# Minibinder design against a ToxN/AbiQ family toxin

The target is a type III toxin-antitoxin system ToxN/AbiQ family toxin from Eubacteriales.

Target sequence: MGRLKFYEVDSEYLDFLQKSEIDERGFTKVPYHNYENNNKFVCGVVLSFENFNYYAPISSYSIQQKDNILIKDKKGKVKGSIRFNYMFPVPYTCLKCKDFSKEKSESYKHLLFTEYKFCVEKQEEIKNKAKRTYKKVVNKLSPSLLKNSCDFKLLEQKCIEYCIKNNIQHKEIEVDKEVAATKLKKTT

Starting binder: SLARELLEVLKKRGVPSGEAKQAVSRIVRYLRTGEMTEKQLENAIKMIKTAKPSFLRAVIKVLEKAV

This is the structural model for those sequences.
């Protein structure tokens, strides 16, 4: 798995996952693409499992839970959290790198940079927590966690269904274009 | 001929012959009814060729339910 980055997720893909989870469960834990005035974004790849790449939402939610990581600035002030119970698989072509320079609010740009720096510095801890959360959910170790998490196995099936329907090739599911770009940088 | 290719790929990937034939039979029906296009089947075959075991089972489940 490569270096963690922030992405926005294609709204049609998110809508498909949400609808699919509602149809099967009666509710969804997949984040909405746009809520109020801000586009939601995710951090990944936090977990790579059996050709699936998982991305976890970054949220302003600031209370410590077993299946999150609080994001702190240099002074130790909580700025938000990474919420692994809401992580979900995404094909690479359904992602767009989050461009901090397009944000109009200077305070929001500063927040994004702070969160990004934290995620890069703590990426091993982040990846380990994602793996532990995945195992807890798929092995049904906690009824409360199951109720409050995405249905990872269902969403894996729906990710594949979306890719087949939209002719997203296998190469686009597992190959991280950032890895290819990193290799190109190293040769210059 | 895509149906034949699917059968051969499933067998090569270790899917039991009975299960592979059942999946192919359903795919042939989906192609005839228009529930699946040839392009969708081509993409699924490419996925099956390189899929790890959990992913392979997930692809088979998707093919059996119609896309």
């Amino acid at each position: 798995m490569g270096r963690l980055k922030f992405y926005e997720v294609d709204s049609e893909y998110l809508d498909f996952l949400q609808k699919s989870e509602i149809d099967e469960r009666g509710f969804t834990k997949v984040p909405y693409h746009n809520y109020e005035n801000n586009n939601k974004f995710v951090c990944g790849v936090v977990l790579s499992f059996e050709n699936f790449n998982y991305y976890a939402p970054i949220s302003s939610y600031s209370i410590q839970q077993k299946d999150n990581i609080l994001i702190k600035d240099k002074k130790g002030k909580v700025k938000g959290s990474i919420r692994f119970n809401y992580m979900f698989p995404v094909p690479y072509t359904c992602l767009k790198c989050k461009d901090f320079s397009k944000e109009k609010s200077e305070s929001y740009k500063h927040l994004l940079f702070t969160e990004y720096k934290f995620c890069v510095e703590k990426q091993e801890e982040i990846k380990n927590k994602a793996k532990r959360t995945y195992k807890k959910v798929v092995n049904k170790l906690s009824p409360s966690l199951l109720k409050n998490s995405c249905d990872f196995k269902l969403l894996e099936q729906k990710c594949i269904e979306y890719c087949i329907k939209n002719n997203i090739q296998h190469k686009e599911i597992e190959v991280d274009k950032e890895v290819a770009a990193t290799k190109l940088k190293k040769t210059t | 001929s895509l149906a034949r290719e699917l059968l051969e790929v499933l067998k090569k990937r270790g899917v039991p012959s009975g299960e592979a034939k059942q999946a192919v039979s359903r795919i042939v029906r989906y192609l005839r009814t228009g529930e699946m296009t040839e392009k969708q089947l081509e993409n699924a075959i490419k996925m099956i060729k390189t899929a790890k075991p959990s992913f392979l089972r997930a692809v088979i489940k998707v093919l059996e339910k119609a896309v």

None of these binders has been made or assayed, so all structures and outcomes are predictions.

## Binder helices 3 and 4 and their connecting loop

Round 1 makes the substitutions K39S, N43E, F55Y and K61T. Binder K39 grazes target N167, N43 hydrogen-bonds to the backbone of target C163 and I168, F55 lies against target N51, F52, I160 and H170, and K61 meets target Q157. Predicted binding is weaker, so the starting design remains the reference, the best design so far. No reliable pose emerges to explain the loss.

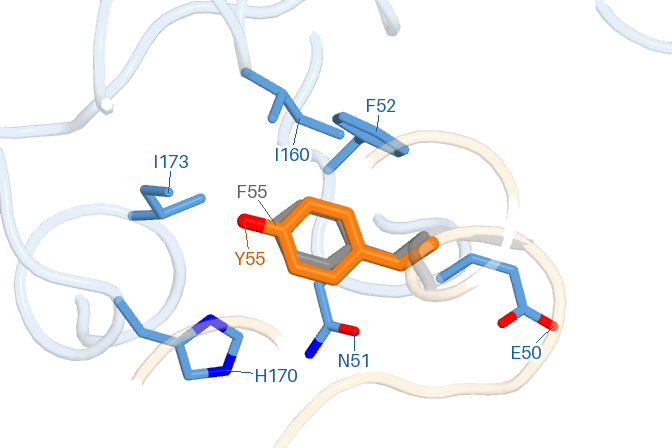
F55Y overlaid on the starting pose, with the old side chain gray, the new one orange, and target residues including N51, F52, I160 and H170 blue. The close-ups each come from a single predicted structure, whose polar contacts are dashed; only those that persist from model to model count as bonds in the text.

Round 2 tries F55M alone, replacing the ring that rests on target N51, F52, I160 and H170. The modelled interface improves, and this becomes the reference. M55 gives up target F52 but reaches I173 and E174, and its backbone hydrogen-bonds to target N51. A flexible hydrophobic chain probably fits this patch better than a rigid ring.

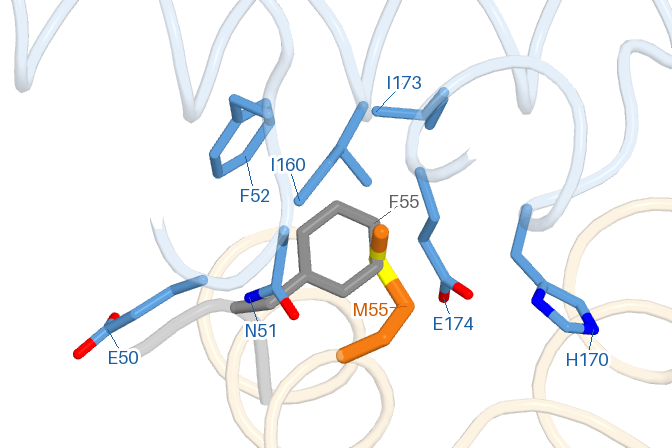
F55M among target N51, F52, I160, H170, I173 and E174.

Round 3 combines A51I, K52R, V59F and V67A. Binder A51 touches target H170, K52 bonds to the target E50 backbone, V59 skims target I160 and I164, and V67 meets target K165. Predicted affinity is much lower, and the set is dropped. The binder cannot be placed confidently; crowding at positions 51 or 59 is one possible cause.

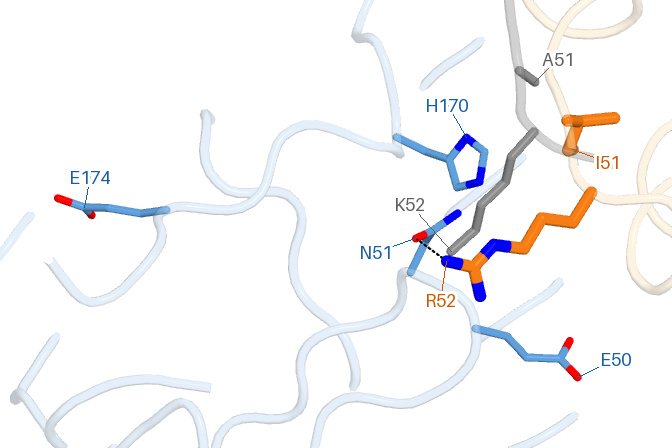
K52R and A51I near target E50, N51, H170 and E174.

Round 4 puts Q40W and M47E into helix 3, where Q40 leans on target K165 and M47 on target I164 and H170. The pair is expected to hurt greatly, and the reference stands. No dependable pose results, though burying a charge against target I164 would plausibly be costly.

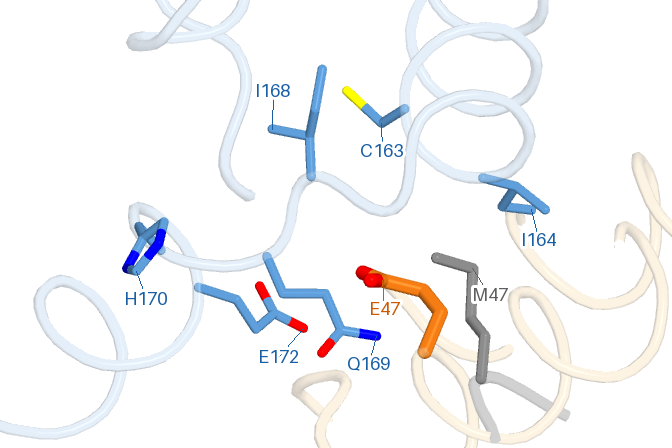
M47E beside target C163, I164 and H170.

## The outlying helices and the interface edge

Round 5 makes K12R in helix 1 and K21R in helix 2, where neither lysine steadily touches the target. Predicted binding is weaker, so both lysines stay. The arginines form no lasting contacts either. Binder K52 loses its bond to the target E50 backbone, but the contacts do not explain how.

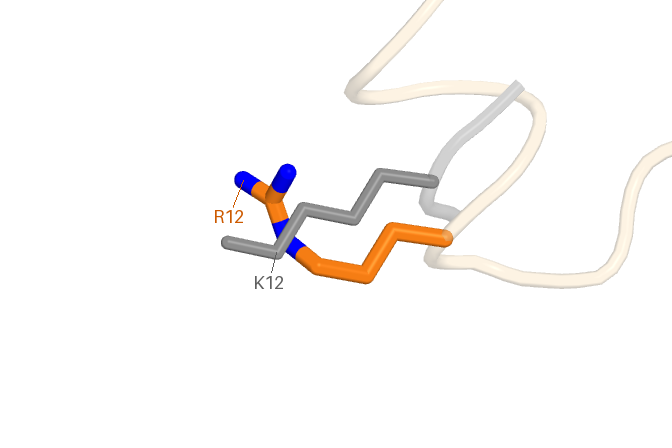
K12R, with no target residue close enough to draw.

Round 6 pairs A20R with S54Q. Binder A20, in helix 2, has no steady target partner, while S54, in helix 4, hydrogen-bonds to target N51. Predicted affinity is higher, and both substitutions carry forward. The pose shifts, and Q54 hydrogen-bonds to target Y134, K153 and E156, while binder Q40 gains contacts around target I164 and K165. R20 stays out of contact, so glutamine's longer polar reach is the likelier explanation, although it is not tested alone.

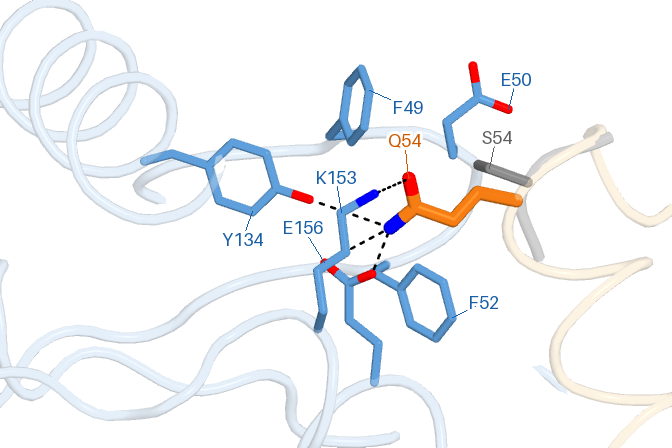
S54Q near target E50, Y134, K153 and E156, with the old binder overlaid on the new pose.

Round 7 introduces Q22V, M36L, K46Q and T50V. Binder Q22 and M36 lack steady target contacts; in helix 3, K46 brushes target Q169 and T50 brushes target N51. The combination is expected to help and becomes the reference. V50 settles against target H170, which binder M55 releases, and L36 just reaches target I164. V22 and Q46 make no lasting contact. A nonpolar side chain may suit the histidine ring, but the credit cannot be divided.

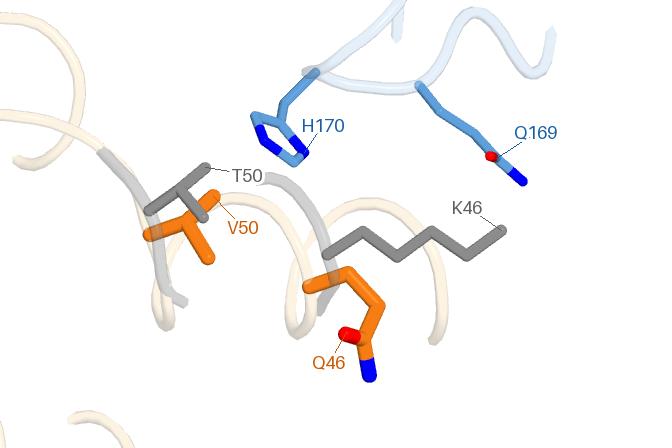
T50V and K46Q beside target Q169 and H170.

## The face against the target helix and its neighbouring loops

Round 8 tests V28A and V62T. Binder V28 lies off the interface, whereas V62, in helix 4, nestles against target Q157, I160, E161 and I164. The modelled interface deteriorates, and neither is kept. T62 hydrogen-bonds to target Q157 but leaves I160, and binder K65 approaches the like-charged target K158. The new bond may not repay the lost hydrophobic contact.

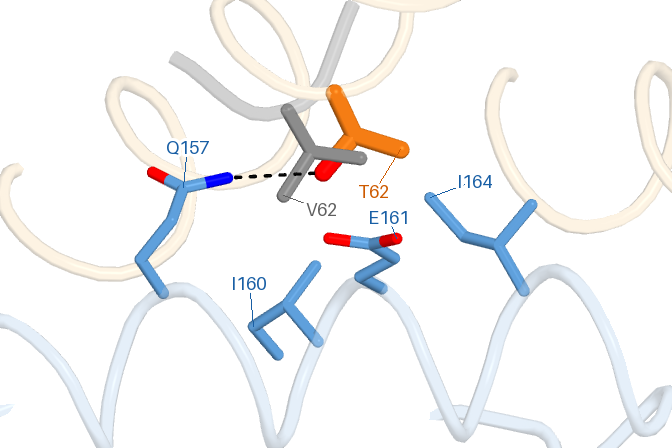
V62T among target Q157, I160, E161 and I164.

Round 9 makes M47N, Q54N, M55F and V62H. Binder M47 covers target I164, Q54 bonds to target Y134 and E156, and M55 and V62 share target I160. Predicted binding is far weaker, leaving the reference unchanged. With no trustworthy pose the cause is uncertain, though polar groups at 47 and 62 seem poorly matched to the target's isoleucines.

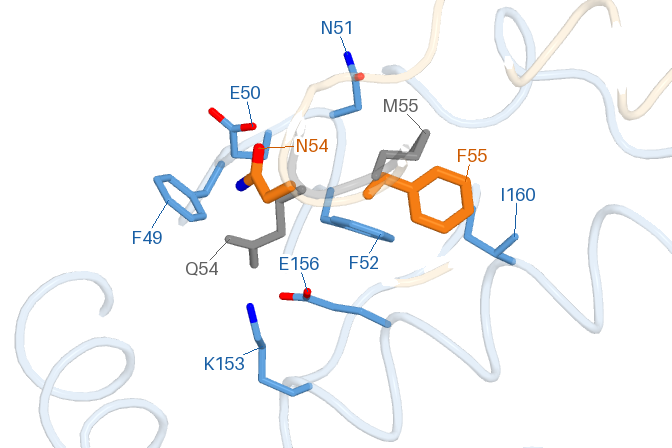
Q54N and M55F overlaid on the reference pose, near target E50, F52, E156 and I160.

Round 10 brings N43F, A44S, K52R and K61R. Binder N43 bonds to the backbone of target C163 and I168, A44 touches target I164, K52 lies along target E50 and N51, and K61 meets target Q157. Predicted affinity is far lower, and all are discarded. R52 gains a salt bridge to target E50, and R61 a hydrogen bond to target Q157. However, F43 cannot make asparagine's hydrogen bonds, S44 and M47 loosen from target I164, and Q54 loses its bond to target Y134. These losses probably outweigh the gains.

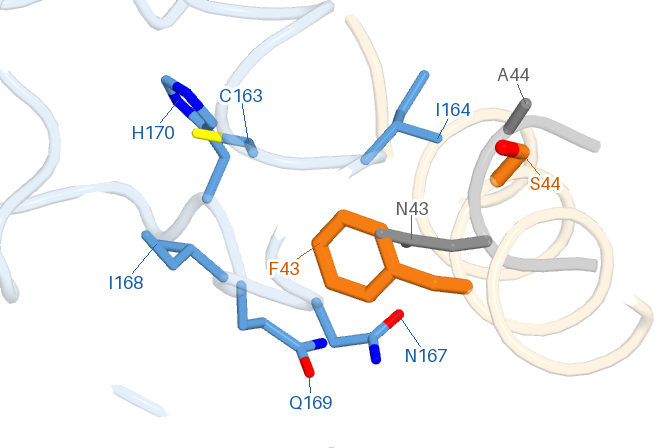
N43F and A44S near target C163, I164, N167 and I168.

Round 11 couples Q54N with M55R. Binder Q54 reaches target Y134 and E156, and M55 sits among target N51, F52, I160 and I173. The modelled interface deteriorates sharply, so the reference holds. N54 retains only target E50, while R55 hydrogen-bonds to target H170 and the N51 backbone but loses I173. Asparagine appears too short, and arginine's charge may be unwelcome on a largely nonpolar patch.

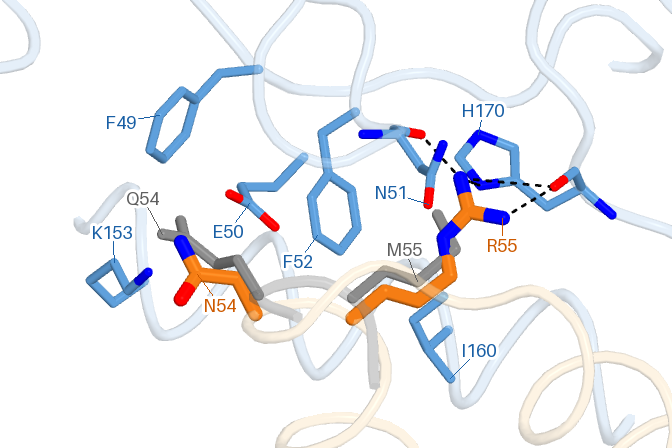
M55R and Q54N beside target E50, N51, F52, I160 and H170.

Round 12 applies Q40Y, N43Y, K52E and M55I. Binder Q40 and N43 hydrogen-bond to the target backbone, K52 flanks target E50, and M55 contacts the patch around target I160. This set is expected to hurt badly and is not retained. No convincing pose is found; bulky tyrosines, or repulsion between binder E52 and target E50, could contribute.

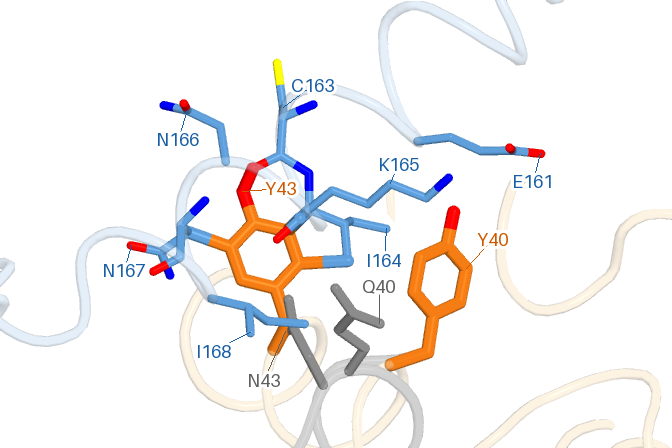
N43Y and Q40Y near target C163, I164, K165 and I168.

Round 13 tries K52S, V59I, V62T and K65Q. Binder K52 touches target E50 and N51, both valines rest on target I160, and K65 grazes target Q157. Predicted binding is much weaker, and the reference stays. S52 bonds to target N51 but abandons E50, I59 only skims target I160, and T62 bonds to target Q157 while losing E161 and I164. Q65 remains marginal. Binder N43 also loses its bond to target I168, suggesting loosening across the interface.

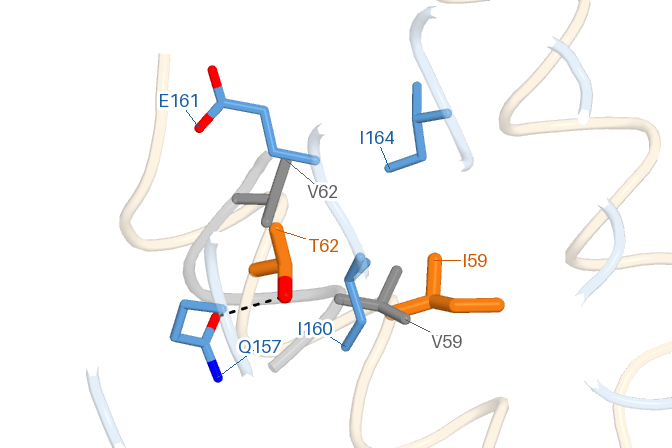
V62T and V59I facing target Q157, I160, E161 and I164.

Round 14 isolates V62T, at the valine touching target Q157, I160, E161 and I164. Predicted affinity is lower, so valine stays. T62 keeps only target E161 and I164. The two side chains are similar in size, which suggests that trading a methyl for a hydroxyl is itself unfavourable here.

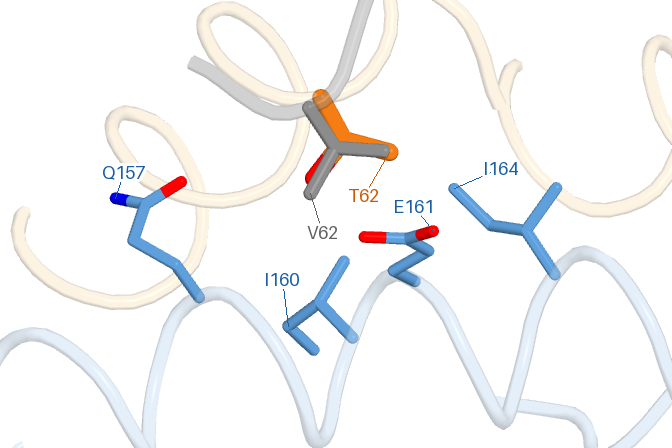
V62T alongside target Q157, I160, E161 and I164.

## The supporting helices and the contact face

Round 15 places A3L in helix 1 and A23V, I27S and Y30N in helix 2. None of the original residues steadily contacts the target. Predicted binding is stronger, and all four enter the reference. The replacements also stay off the interface, but binder K65 forms a salt bridge with target E161 while nearing the like-charged target K158. Altered helix packing may be responsible; direct contacts do not explain the gain.

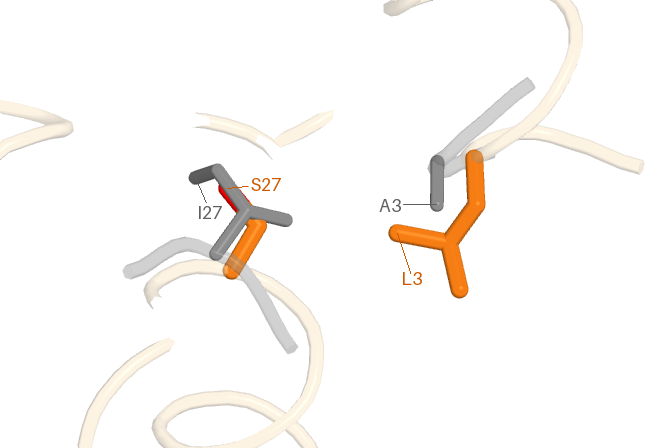
A3L and I27S, with no target residue near enough to show.

Round 16 makes E35Q, Q40S, K52T and M55F. Binder E35 and Q40 hydrogen-bond with target K165, K52 lies against target E50 and N51, and M55 occupies the patch around target I160. The modelled interface deteriorates greatly, and the set is dropped. T52 bonds to target E50 and N51, S40 bonds to the target I164 backbone, and F55 adds target H170. Yet the bonds to target K165 and Y134 disappear, as does the salt bridge to target E161, which may matter more.

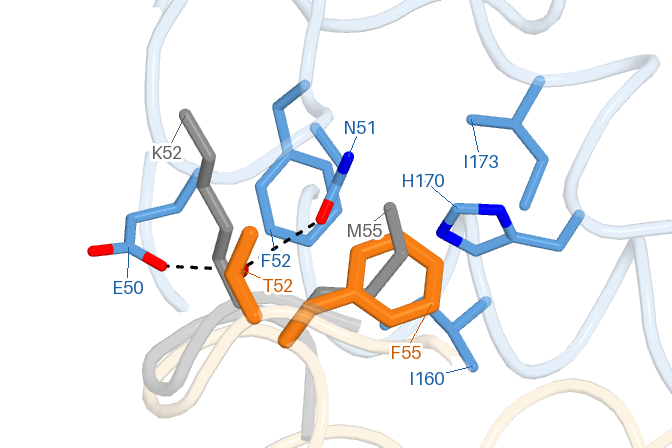
M55F and K52T near target E50, N51, F52, I160 and H170.

Round 17 tests V62L alone, where valine contacts target I160, E161 and I164. The substitution is expected to hurt severely and is not kept. L62 loses target I160, and binder Q54 loses its bond to target Y134, despite new contacts elsewhere with target H170 and Q157. Leucine is also hydrophobic, so shape is the likely problem: its extra length may displace helix 4.

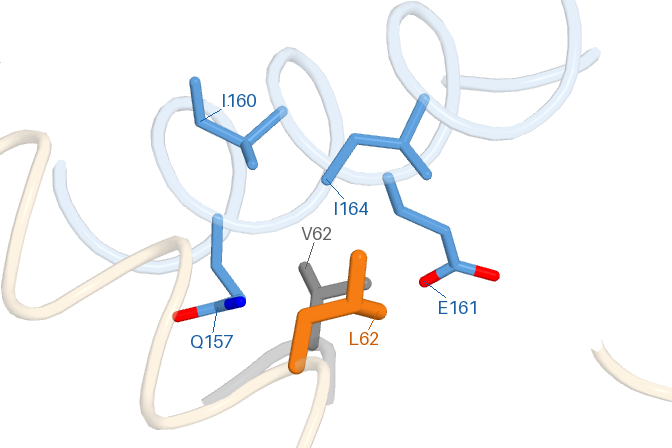
V62L against target Q157, I160, E161 and I164.

## The whole interface

The best design comes from round 15, with far higher predicted affinity than the start and a confidently modelled interface. It carries A3L, A20R, Q22V, A23V, I27S, Y30N, M36L, K46Q, T50V, S54Q and M55F's alternative, the methionine introduced by F55M.

Final binder: SLLRELLEVLKKRGVPSGERKVVVSRSVRNLRTGELTEKQLENAIQMIKVAKPQMLRAVIKVLEKAV

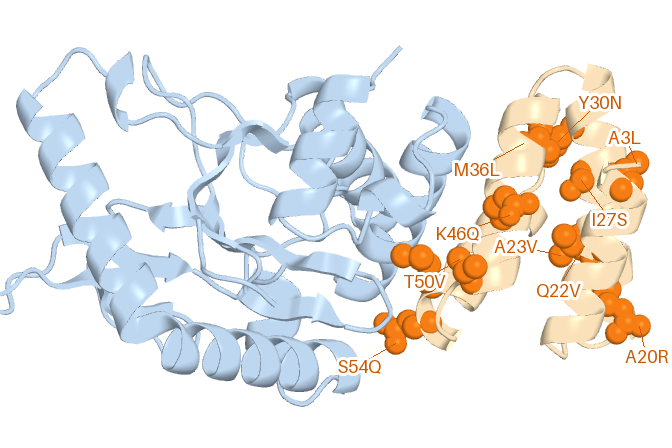
The final complex, with the target pale blue, the binder pale orange, and side chains that differ from the start as orange spheres.

The predictions favor close-fitting nonpolar cover for target I160 and I164, supplied by binder A44, M47, M55, A58, V59 and V62. Single substitutions give the clearest evidence: flexible methionine is preferred to phenylalanine at 55, and compact valine to both polar threonine and longer leucine at 62.

Around that centre, they favor polar side chains with the reach to hydrogen-bond: binder Q54 to target Y134 and E156, and binder Q40 and N43 to the target backbone at C163, K165 and I168. At the rim, binder V50 meets target H170, K52 follows target E50 and N51, and K65 pairs with target E161. These preferences are less certain because they rest on combined substitutions.

The predictions argue against charged or polar groups in the centre and, more tentatively, against aromatic rings at binder 40 and 43 or a shorter side chain at 54. A new hydrogen bond or salt bridge need not compensate for disturbed contacts, and substitutions away from the interface can move predicted affinity in either direction.